Antibody substitutions against a Micromonospora flavin reductase

The binder, an antibody Fv, covers a surface of Micromonospora flavin reductase formed mostly by a long loop near the N terminus, rich in proline, glycine and cysteine, together with the start of the following helix. All structures and binding outcomes here come from computation, and none has been measured.

Target sequence: MTTHGPVMPIWSCGGCGLPWPCTTRKRELRAEYADAPVSLALYLGGYLVQATEDMPWTPAGVLHRRFLGWARR

Starting design: VH: QVQLVQSGAEVKKPGASVKVSCKASGYTFTSNAIHWVRQAPGQGLEWMGYIDPDDGGTSYHQNFKDRVTMTRDTSISTAYMELSRLRSDDTAVYYCARVRISKRTLTLEEIWGQGTTVTVSS VL: DIVMSQSPSSLSASVGDRVTITCKSSQSLLDSPPGYSPSAWYQQKPGKSPKLLIYWLSNRASGVPDRFSGSGSGTDFTLTISSLQPEDFATYYCQQGDDKYTFGQGTKLEIK

Co-folded model of the target and the binder:
């Protein structure tokens, strides 16, 4: 279990206080999903769906970049 | 009560290393990151990085990445910051701080250590 | 690095005055959700650790009087003290928490 989960609806990391996904969570996820980029994208996609509900006025491209844009190898 | 208590003042020569400790009490040490911030005399605050006490993972500011090492000992609820290859401009007060977000109230709390003065002089 | 440029560097004021301190970030901070940008304001008195006043743009930390307020968006952030009290004479720092943390240079608020 990670301590670096999002505190919704503000989407700050409960473990470090930085915006989620934070540096630590990205590092954890890269390790967990090494060589499994599609699985990582599906995992993050679940959070992106929740984020679009919490942030309906934020452009979808901005949220996609925040949640998925960092995950390319 | 929640508090962070830091080790005492240090005097070092250029080229040496210093290791500052930050002992936590009154909460579950592994639940939140410990951040390190320094302040040179008469200057502003400078964030150095944080350590996740749970797994020991770190995130460092670029200016310190090559010289700082942050560690912890969960058995004594203590975080450490070690700065190597000290220069005179590393003279500063070094603070540790804990950031906590309450999910129930959606509030952010910070507790700061008292600061540790490190003096680097020939 | 996101640079926080704080102004003024010093300010003289009297008890009861309304005071405004500004900070400008080198790039827009995250405003997602709207109104919760990762900006903060700290108070520091000589020889003491910094004290958090305002976080997530405009949220007052526990125990902070309501005369302190934060506002702003994008690159421009403001701390307002609506009626200065004797205990408010200190140095104030802004901070961004969007891309790691960085602090402004500080504003020393002195008694006139």
């Amino acid at each position: 279990m990670t301590t670096h989960g999002p505190v919704m609806p503000i989407w700050s990391c409960g473990g470090c206080g930085l915006p989620w996904p934070c540096t630590t969570r990205k590092r954890e996820l890269r390790a967990e999903y090494a060589d499994a980029p599609v699985s990582l994208a599906l995992y993050l996609g679940g959070y992106l769906v929740q984020a679009t509900e919490d942030m309906p006025w934020t452009p979808a491209g901005v949220l996609h970049r925040r949640f998925l844009g960092w995950a390319r190898r | 009560q929640v508090q962070l208590v830091q080790s005492g003042a240090e005097v070092k020569k250029p080229g040496a290393s210093v290791k500052v400790s930050c002992k936590a009490s009154g909460y579950t040490f592994t639940s939140n990151a410990i951040h390190w911030v320094r302040q040179a005399p008469g200057q502003g605050l400078e964030w150095m990085g944080y350590i996740d006490p749970d797994d020991g993972g770190t995130s460092y500011h670029q200016n310190f990445k090559d010289r700082v090492t942050m560690t912890r000992d969960t058995s004594i609820s203590t975080a450490y910051m070690e700065l190597s290859r000290l220069r005179s401009d590393d003279t500063a007060v070094y603070y540790c701080a804990r950031v906590r977000i309450s999910k129930r109230t959606l509030t952010l709390e910070e507790i700061w250590g008292q600061g540790t003065t490190v003096t680097v002089s020939s | 690095d996101i640079v926080m440029s704080q102004s003024p560097s010093s300010l003289s004021a009297s008890v009861g005055d309304r005071v405004t301190i500004t900070c400008k970030s080198s790039q827009s901070l995250l405003d997602s959700p709207p109104g919760y940008s990762p900006s903060a304001w700290y108070q520091q008195k000589p020889g003491k650790s910094p004290k958090l006043l305002i976080y997530w743009l405009s949220n007052r930390a526990s125990g902070v009087p309501d005369r302190f307020s934060g506002s702003g968006s994008g690159t421009d952030f403001t701390l307002t003290i609506s009626s200065l009290q004797p205990e408010d004479f200190a140095t104030y720092y802004c901070q961004q928490g969007d891309d790691k943390y960085t602090f402004g240079q500080g504003t020393k608020l002195e008694i006139k």

Binder residues are labelled VH (heavy chain) or VL (light chain) and numbered sequentially along each chain. Each mutant is made from, and compared with, the working design, meaning the best one so far.

1. Q: VL Gly97, in CDR-L3, grazes target Leu18 and Pro19. What is the call on VL Gly97→Ser: keep, cut, or indifferent? A: Indifferent; predicted binding is flat, and glycine stays. Serine grazes the same residues, which suggests that a small side chain fits but adds little in this setting.

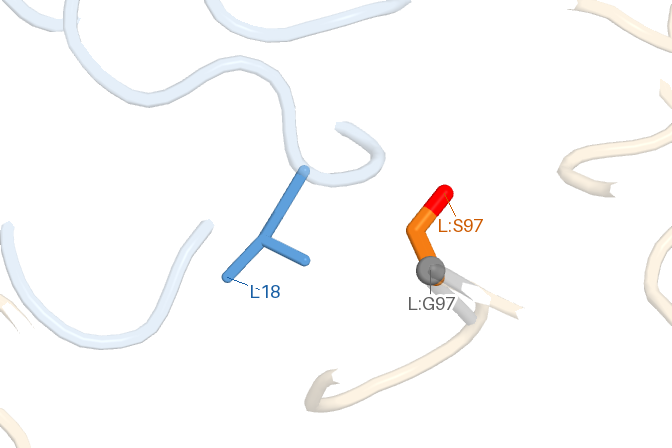
VL Gly97→Ser beside target Leu18, with the old residue in gray, the new one in orange and the target in blue. These views use one predicted model apiece and draw its polar contacts as dashes; only those that persist from model to model count as bonds in the text.

2. Q: VL Trp56, in CDR-L2, rests against target Ile10. Does VL Trp56→Asn give the target a stronger partner than the working design? A: No, a far weaker one is predicted, so tryptophan stays. The mutant cannot be placed reliably on the target. A small polar amide probably cannot replace the broad ring that covers the hydrophobic isoleucine.

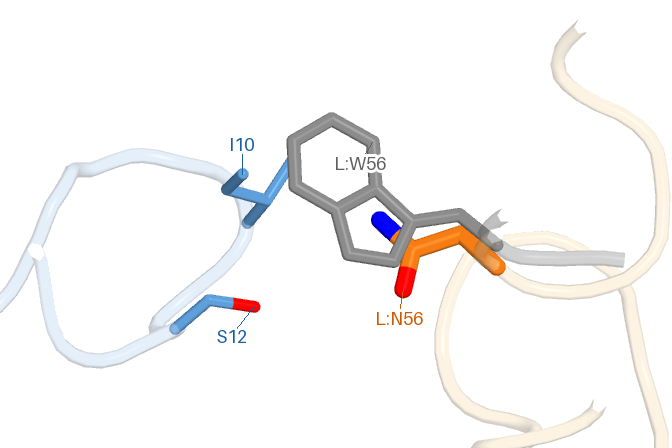
VL Trp56→Asn overlaid on the earlier design's pose, with target Ile10 and Ser12.

3. Q: VL Lys100, in CDR-L3, makes only glancing contact with target Leu18. Should we expect VL Lys100→Glu to boost binding? A: Yes, a boost is predicted, and glutamate enters the working design. Its own contact with target Leu18 is just as faint, but VL Pro38 now lies against target Pro19. Removing the long, positive side chain may help the neighbouring loops settle.

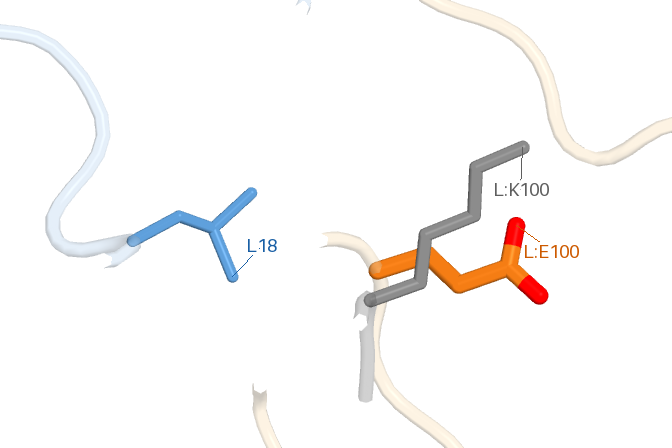
VL Lys100→Glu beside target Leu18.

4. Q: VH Ile101, in CDR-H3, sits against target Val7. Does the antibody bind better with VH Ile101→Phe? A: No, predicted binding is far worse, and isoleucine remains. No dependable arrangement of the complex emerges. Both side chains are hydrophobic, so the likely trouble is shape: a rigid ring may not fit where the smaller, branched chain does.

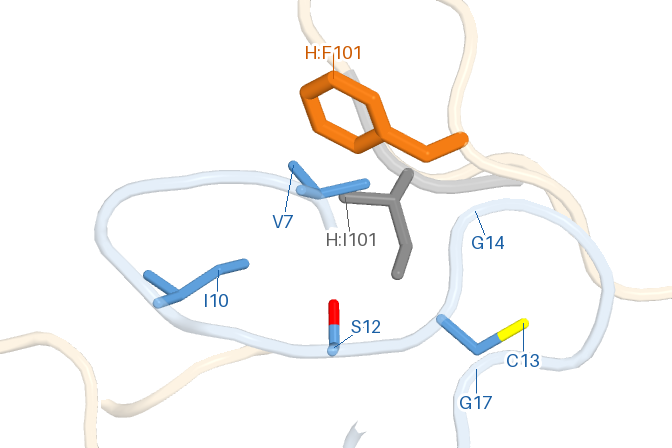
VH Ile101→Phe with target Val7, Ile10 and nearby loop residues.

5. Q: VL Leu30, in CDR-L1, has no consistent target contact in the working design. Is VL Leu30→Met an upgrade? A: No, the prediction is more of a sidegrade, and leucine is retained. Methionine reaches target Pro19 and Arg66, while VL Asp31 meets target Thr58 and VL Pro33 meets target Pro9. The added contacts do not explain the unchanged result.

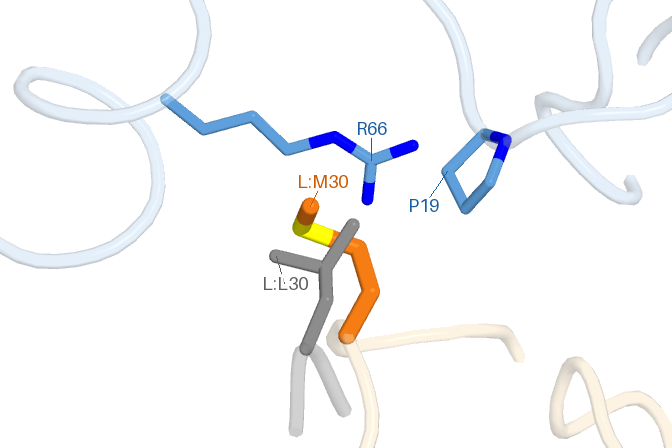
VL Leu30→Met with target Pro19 and Arg66.

6. Q: VH Asp52, in CDR-H2, hydrogen-bonds to target Thr3 and His4. Keep, cut, or indifferent on VH Asp52→Arg? A: Cut; predicted binding worsens sharply. The mutant's position on the target is uncertain. Although a positive charge might seem to suit nearby target Glu28, arginine is probably too long for this site and cannot accept hydrogen bonds as aspartate does.

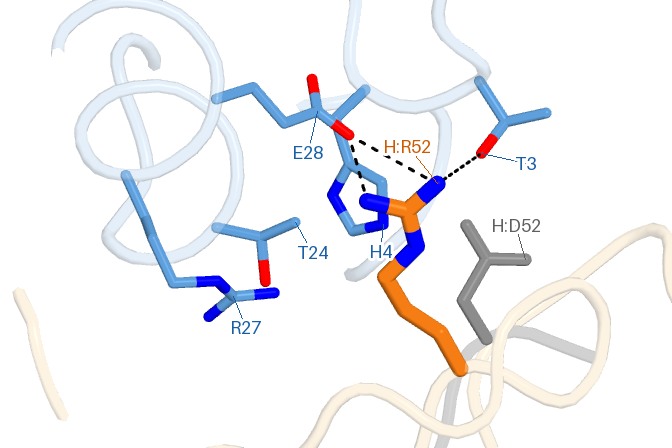
VH Asp52→Arg with target Thr3, His4, Thr24, Arg27 and Glu28.

7. Q: VH Asn32, in CDR-H1, brushes target Gly14 and Gly15. Does VH Asn32→Ser give the target a stronger partner? A: No, a weaker one is predicted, and asparagine stays. Serine brushes only target Gly15, though VL Pro33 gains contact with target Pro9. Asparagine hydrogen-bonds to the target Gly14 backbone in the starting design, so its longer reach may matter.

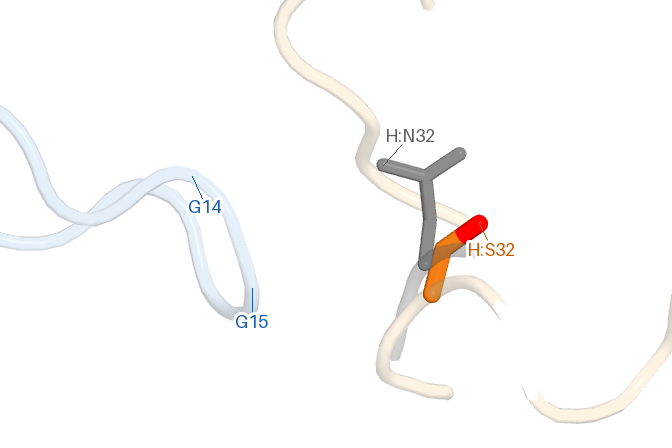
VH Asn32→Ser with target Gly14 and Gly15.

8. Q: VL Glu100 lies just within reach of target Leu18. Should we expect VL Glu100→Ala to boost binding? A: No, expect no change; glutamate carries forward. Alanine has the same marginal contact, and VL Pro38 leaves target Pro19. Since a neutral residue does about as well, the earlier gain probably owes more to losing lysine than to adding negative charge.

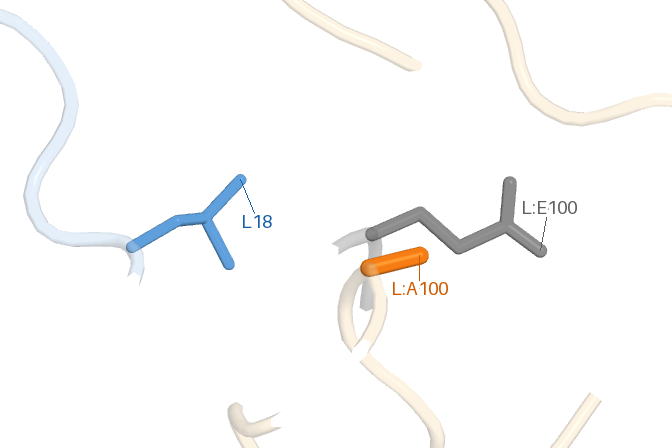
VL Glu100→Ala beside target Leu18.

9. Q: VL Gly97 still grazes target Leu18 and Pro19, now in a design carrying VL Glu100. Does the antibody bind better with VL Gly97→Ser? A: Yes, predicted binding is better, and serine joins the working design. It only skims target Pro19, and VL Pro38 loses its contact there. However, VH Trp47 now meets target Leu18, VH Tyr50 hydrogen-bonds to the target Thr24 backbone, and VH Ser59 to target Thr23. Serine may act indirectly by adjusting how VH sits, an effect that appears to depend on the surrounding sequence, given the flat result in mutant 1.

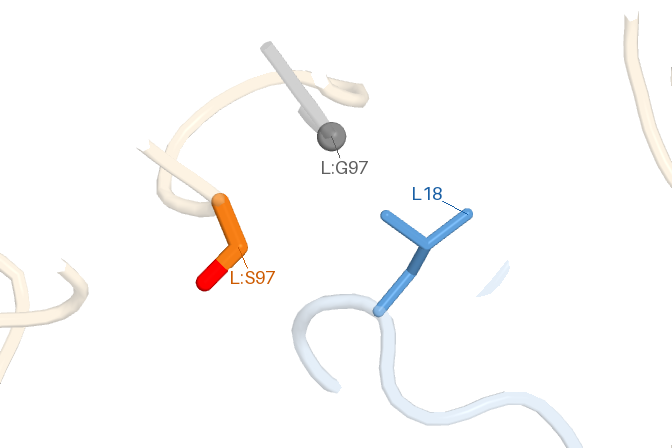
VL Gly97→Ser beside target Leu18.

10. Q: VH Tyr50, in CDR-H2, lies against target Cys16 and Leu18 and hydrogen-bonds to the backbone and side chain of target Thr24. Is VH Tyr50→His an upgrade? A: No, it is a large predicted downgrade, so tyrosine stays. Histidine scarcely reaches those residues. Contacts also vanish between VH Trp47 and target Leu18 and between VL Pro34 and target Pro56, as does the VH Ser59 hydrogen bond to target Thr23. The smaller ring probably cannot span from loop to helix.

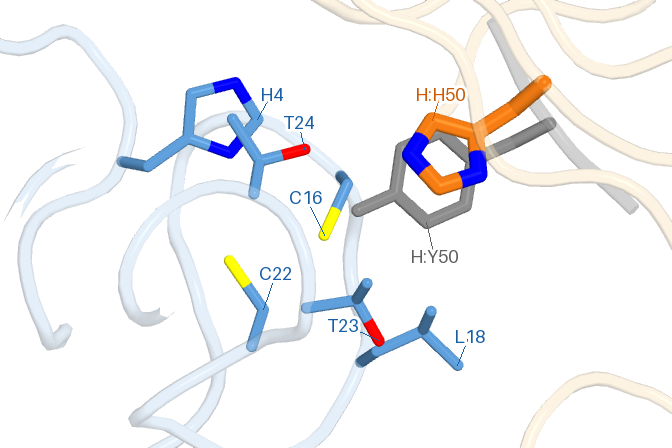
VH Tyr50→His with target Cys16, Leu18, Thr24 and their neighbours.

11. Q: VH Asp54, in CDR-H2, makes no lasting contact with the target. Keep, cut, or indifferent on VH Asp54→Lys? A: Keep; predicted binding improves, and lysine becomes part of the working design. It hydrogen-bonds to the backbone of target Met1. Its length likely helps, and the charge reversal may also ease repulsion between this acidic binder loop and target Glu28.

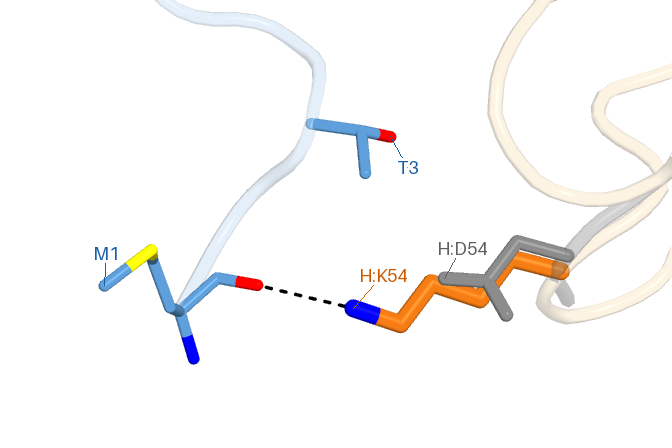
VH Asp54→Lys with target Met1 and Thr3.

12. Q: VH His35, in CDR-H1, hydrogen-bonds to the backbone of target Cys16. Does VH His35→Met give the target a stronger partner? A: No, a much weaker one is predicted, and histidine is retained. Methionine finds no stable contact. VH Tyr50 also leaves target Leu18 and VH Ser59 leaves target Thr23, although VL Leu30 meets target Pro19. The hydrogen bond, which methionine's side chain cannot donate, probably holds the target loop in position.

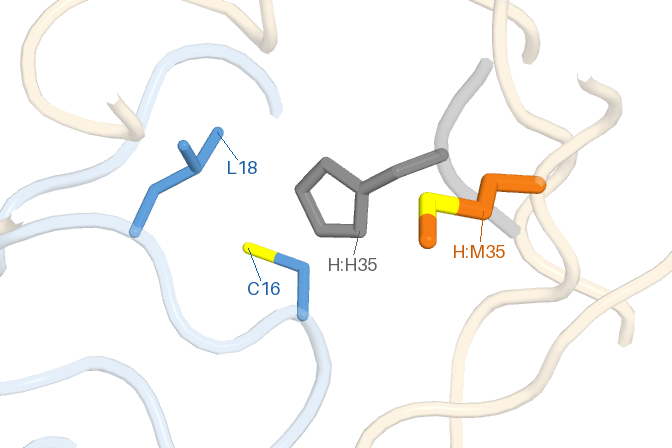
VH His35→Met with target Cys16 and Leu18.

13. Q: VH Ala33, in CDR-H1, touches target Cys16 and shares a backbone-to-backbone hydrogen bond with target Gly15. Should we expect VH Ala33→Val to boost binding? A: No, expect a decline; alanine stays. Valine keeps these contacts and also presses on target Gly15, but its neighbours rearrange. VH Tyr50 gives up target Leu18 and the Thr24 backbone while gaining target His4, and VH Asp52 shifts its packing from target His4 to Thr3, hydrogen-bonding there too. The added bulk seems to disturb a close fit.

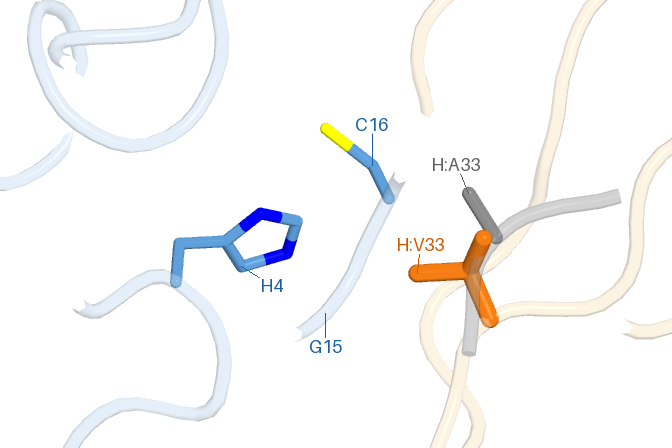
VH Ala33→Val with target His4, Gly15 and Cys16.

14. Q: VL Tyr101, in CDR-L3, leans on target Leu18. Does the antibody bind better with VL Tyr101→Trp? A: No, computed binding is far worse, and tyrosine remains. Tryptophan hardly meets target Leu18, VH Ser59 loses its hydrogen bond to target Thr23, and VL Pro34 parts from target Pro56. The larger ring probably cannot settle into the same space.

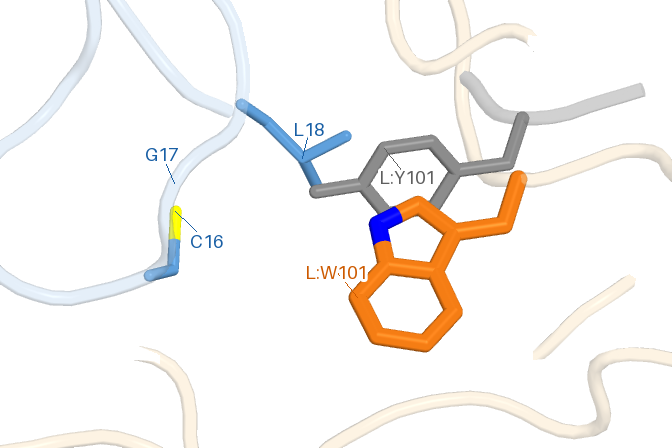
VL Tyr101→Trp with target Cys16, Gly17 and Leu18.

15. Q: VL Pro33, in CDR-L1, nestles against target Pro9 and Ile10. Is VL Pro33→Met an upgrade? A: No, it is a predicted downgrade, and proline stays. Methionine keeps target Pro9 but trades Ile10 for Trp57, while VL Pro34 loses target Pro56. Proline's rigidity may shape this binder loop in a way that a flexible residue cannot.

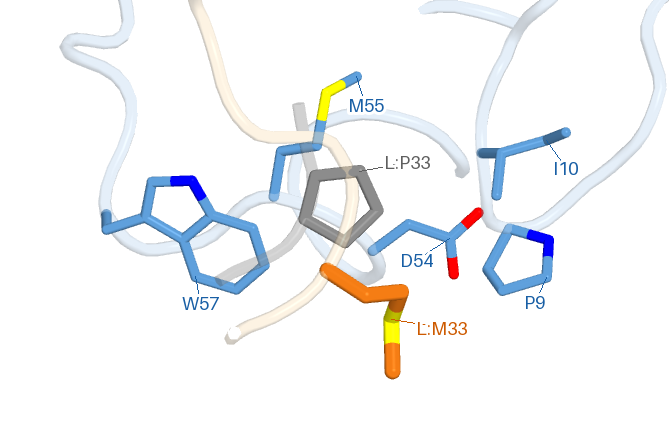
VL Pro33→Met with target Pro9, Ile10, Asp54, Met55 and Trp57.

16. Q: VH Ser59, in CDR-H2, touches target Thr23 and hydrogen-bonds to it. Keep, cut, or indifferent on VH Ser59→Gln? A: Cut; predicted binding worsens. Glutamine makes the same kinds of contact with target Thr23, so these do not explain the decline. Holding a longer, more flexible side chain in place may cost more.

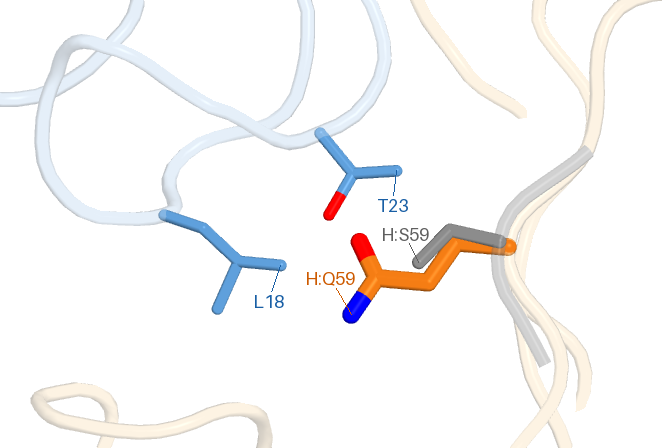
VH Ser59→Gln with target Leu18 and Thr23.

17. Q: VH Tyr50 still covers target Cys16 and Leu18 and hydrogen-bonds to target Thr24. Does VH Tyr50→Lys give the target a stronger partner? A: No, a far weaker one is predicted, and tyrosine is kept. Lysine touches target Cys16 and Leu18 and hydrogen-bonds to Thr23 and Thr24, but misses the Thr24 backbone. VH His35 gains target Leu18 and VH Val99 gains target Cys16, yet hydrogen bonds disappear from VH Asn32 to target Gly14, VH Thr58 to target Arg27, and VH Ser59 to target Thr23. Together with the histidine mutant, this suggests that the site needs both reach and a rigid ring.

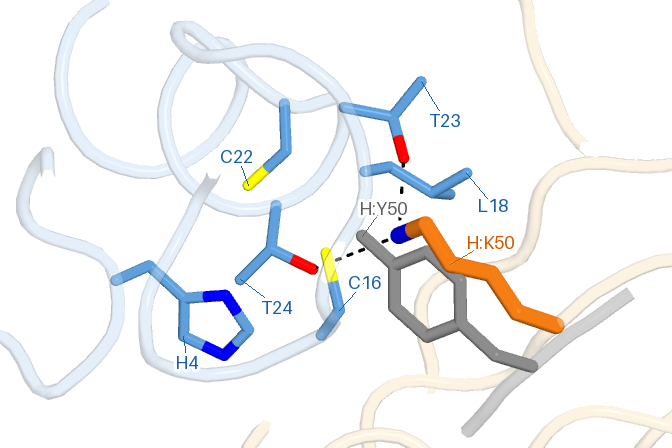
VH Tyr50→Lys with target Cys16, Leu18, Thr23, Thr24 and their neighbours.

The best design overall is mutant 11, which carries VL Lys100→Glu, VL Gly97→Ser and VH Asp54→Lys. It is predicted to bind far better than the starting design, and its interface is modelled with confidence.

Final design: VH: QVQLVQSGAEVKKPGASVKVSCKASGYTFTSNAIHWVRQAPGQGLEWMGYIDPKDGGTSYHQNFKDRVTMTRDTSISTAYMELSRLRSDDTAVYYCARVRISKRTLTLEEIWGQGTTVTVSS VL: DIVMSQSPSSLSASVGDRVTITCKSSQSLLDSPPGYSPSAWYQQKPGKSPKLLIYWLSNRASGVPDRFSGSGSGTDFTLTISSLQPEDFATYYCQQSDDEYTFGQGTKLEIK

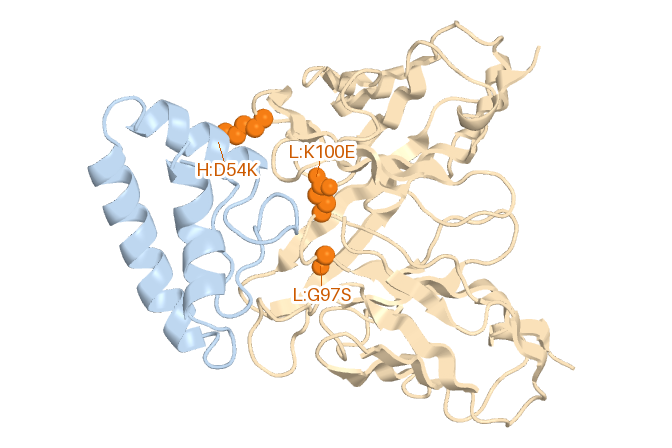
The whole final complex, with the target in pale blue, the binder in pale orange and the side chains that differ from the start as orange spheres.

The predictions favor a binder that fits closely around the target loop from Gly14 to Leu18 and reaches the helix beyond it. That means side chains that can hydrogen-bond to the target backbone at VH Asn32 and His35, a small residue at VH Ala33, and a hydroxyl-bearing ring at VH Tyr50 to link loop and helix. Short polar side chains at VH Asp52 and Ser59 suit target His4 and Thr23, respectively.

The target's hydrophobic residues appear to want partners of matching shape: branched VH Ile101 for Val7, rigid VL Pro33 for Pro9 and Ile10, broad VL Trp56 for Ile10, and aromatic VL Tyr101 for Leu18. Around these, the predictions favor lysine at VH position 54, glutamate or alanine over lysine at VL position 100, and serine at VL position 97 once that glutamate is present.

They argue against enlarging residues that already fit, replacing the contacting aromatic rings, or giving up hydrogen bonds to the target backbone, even when a substitution brings new contacts elsewhere.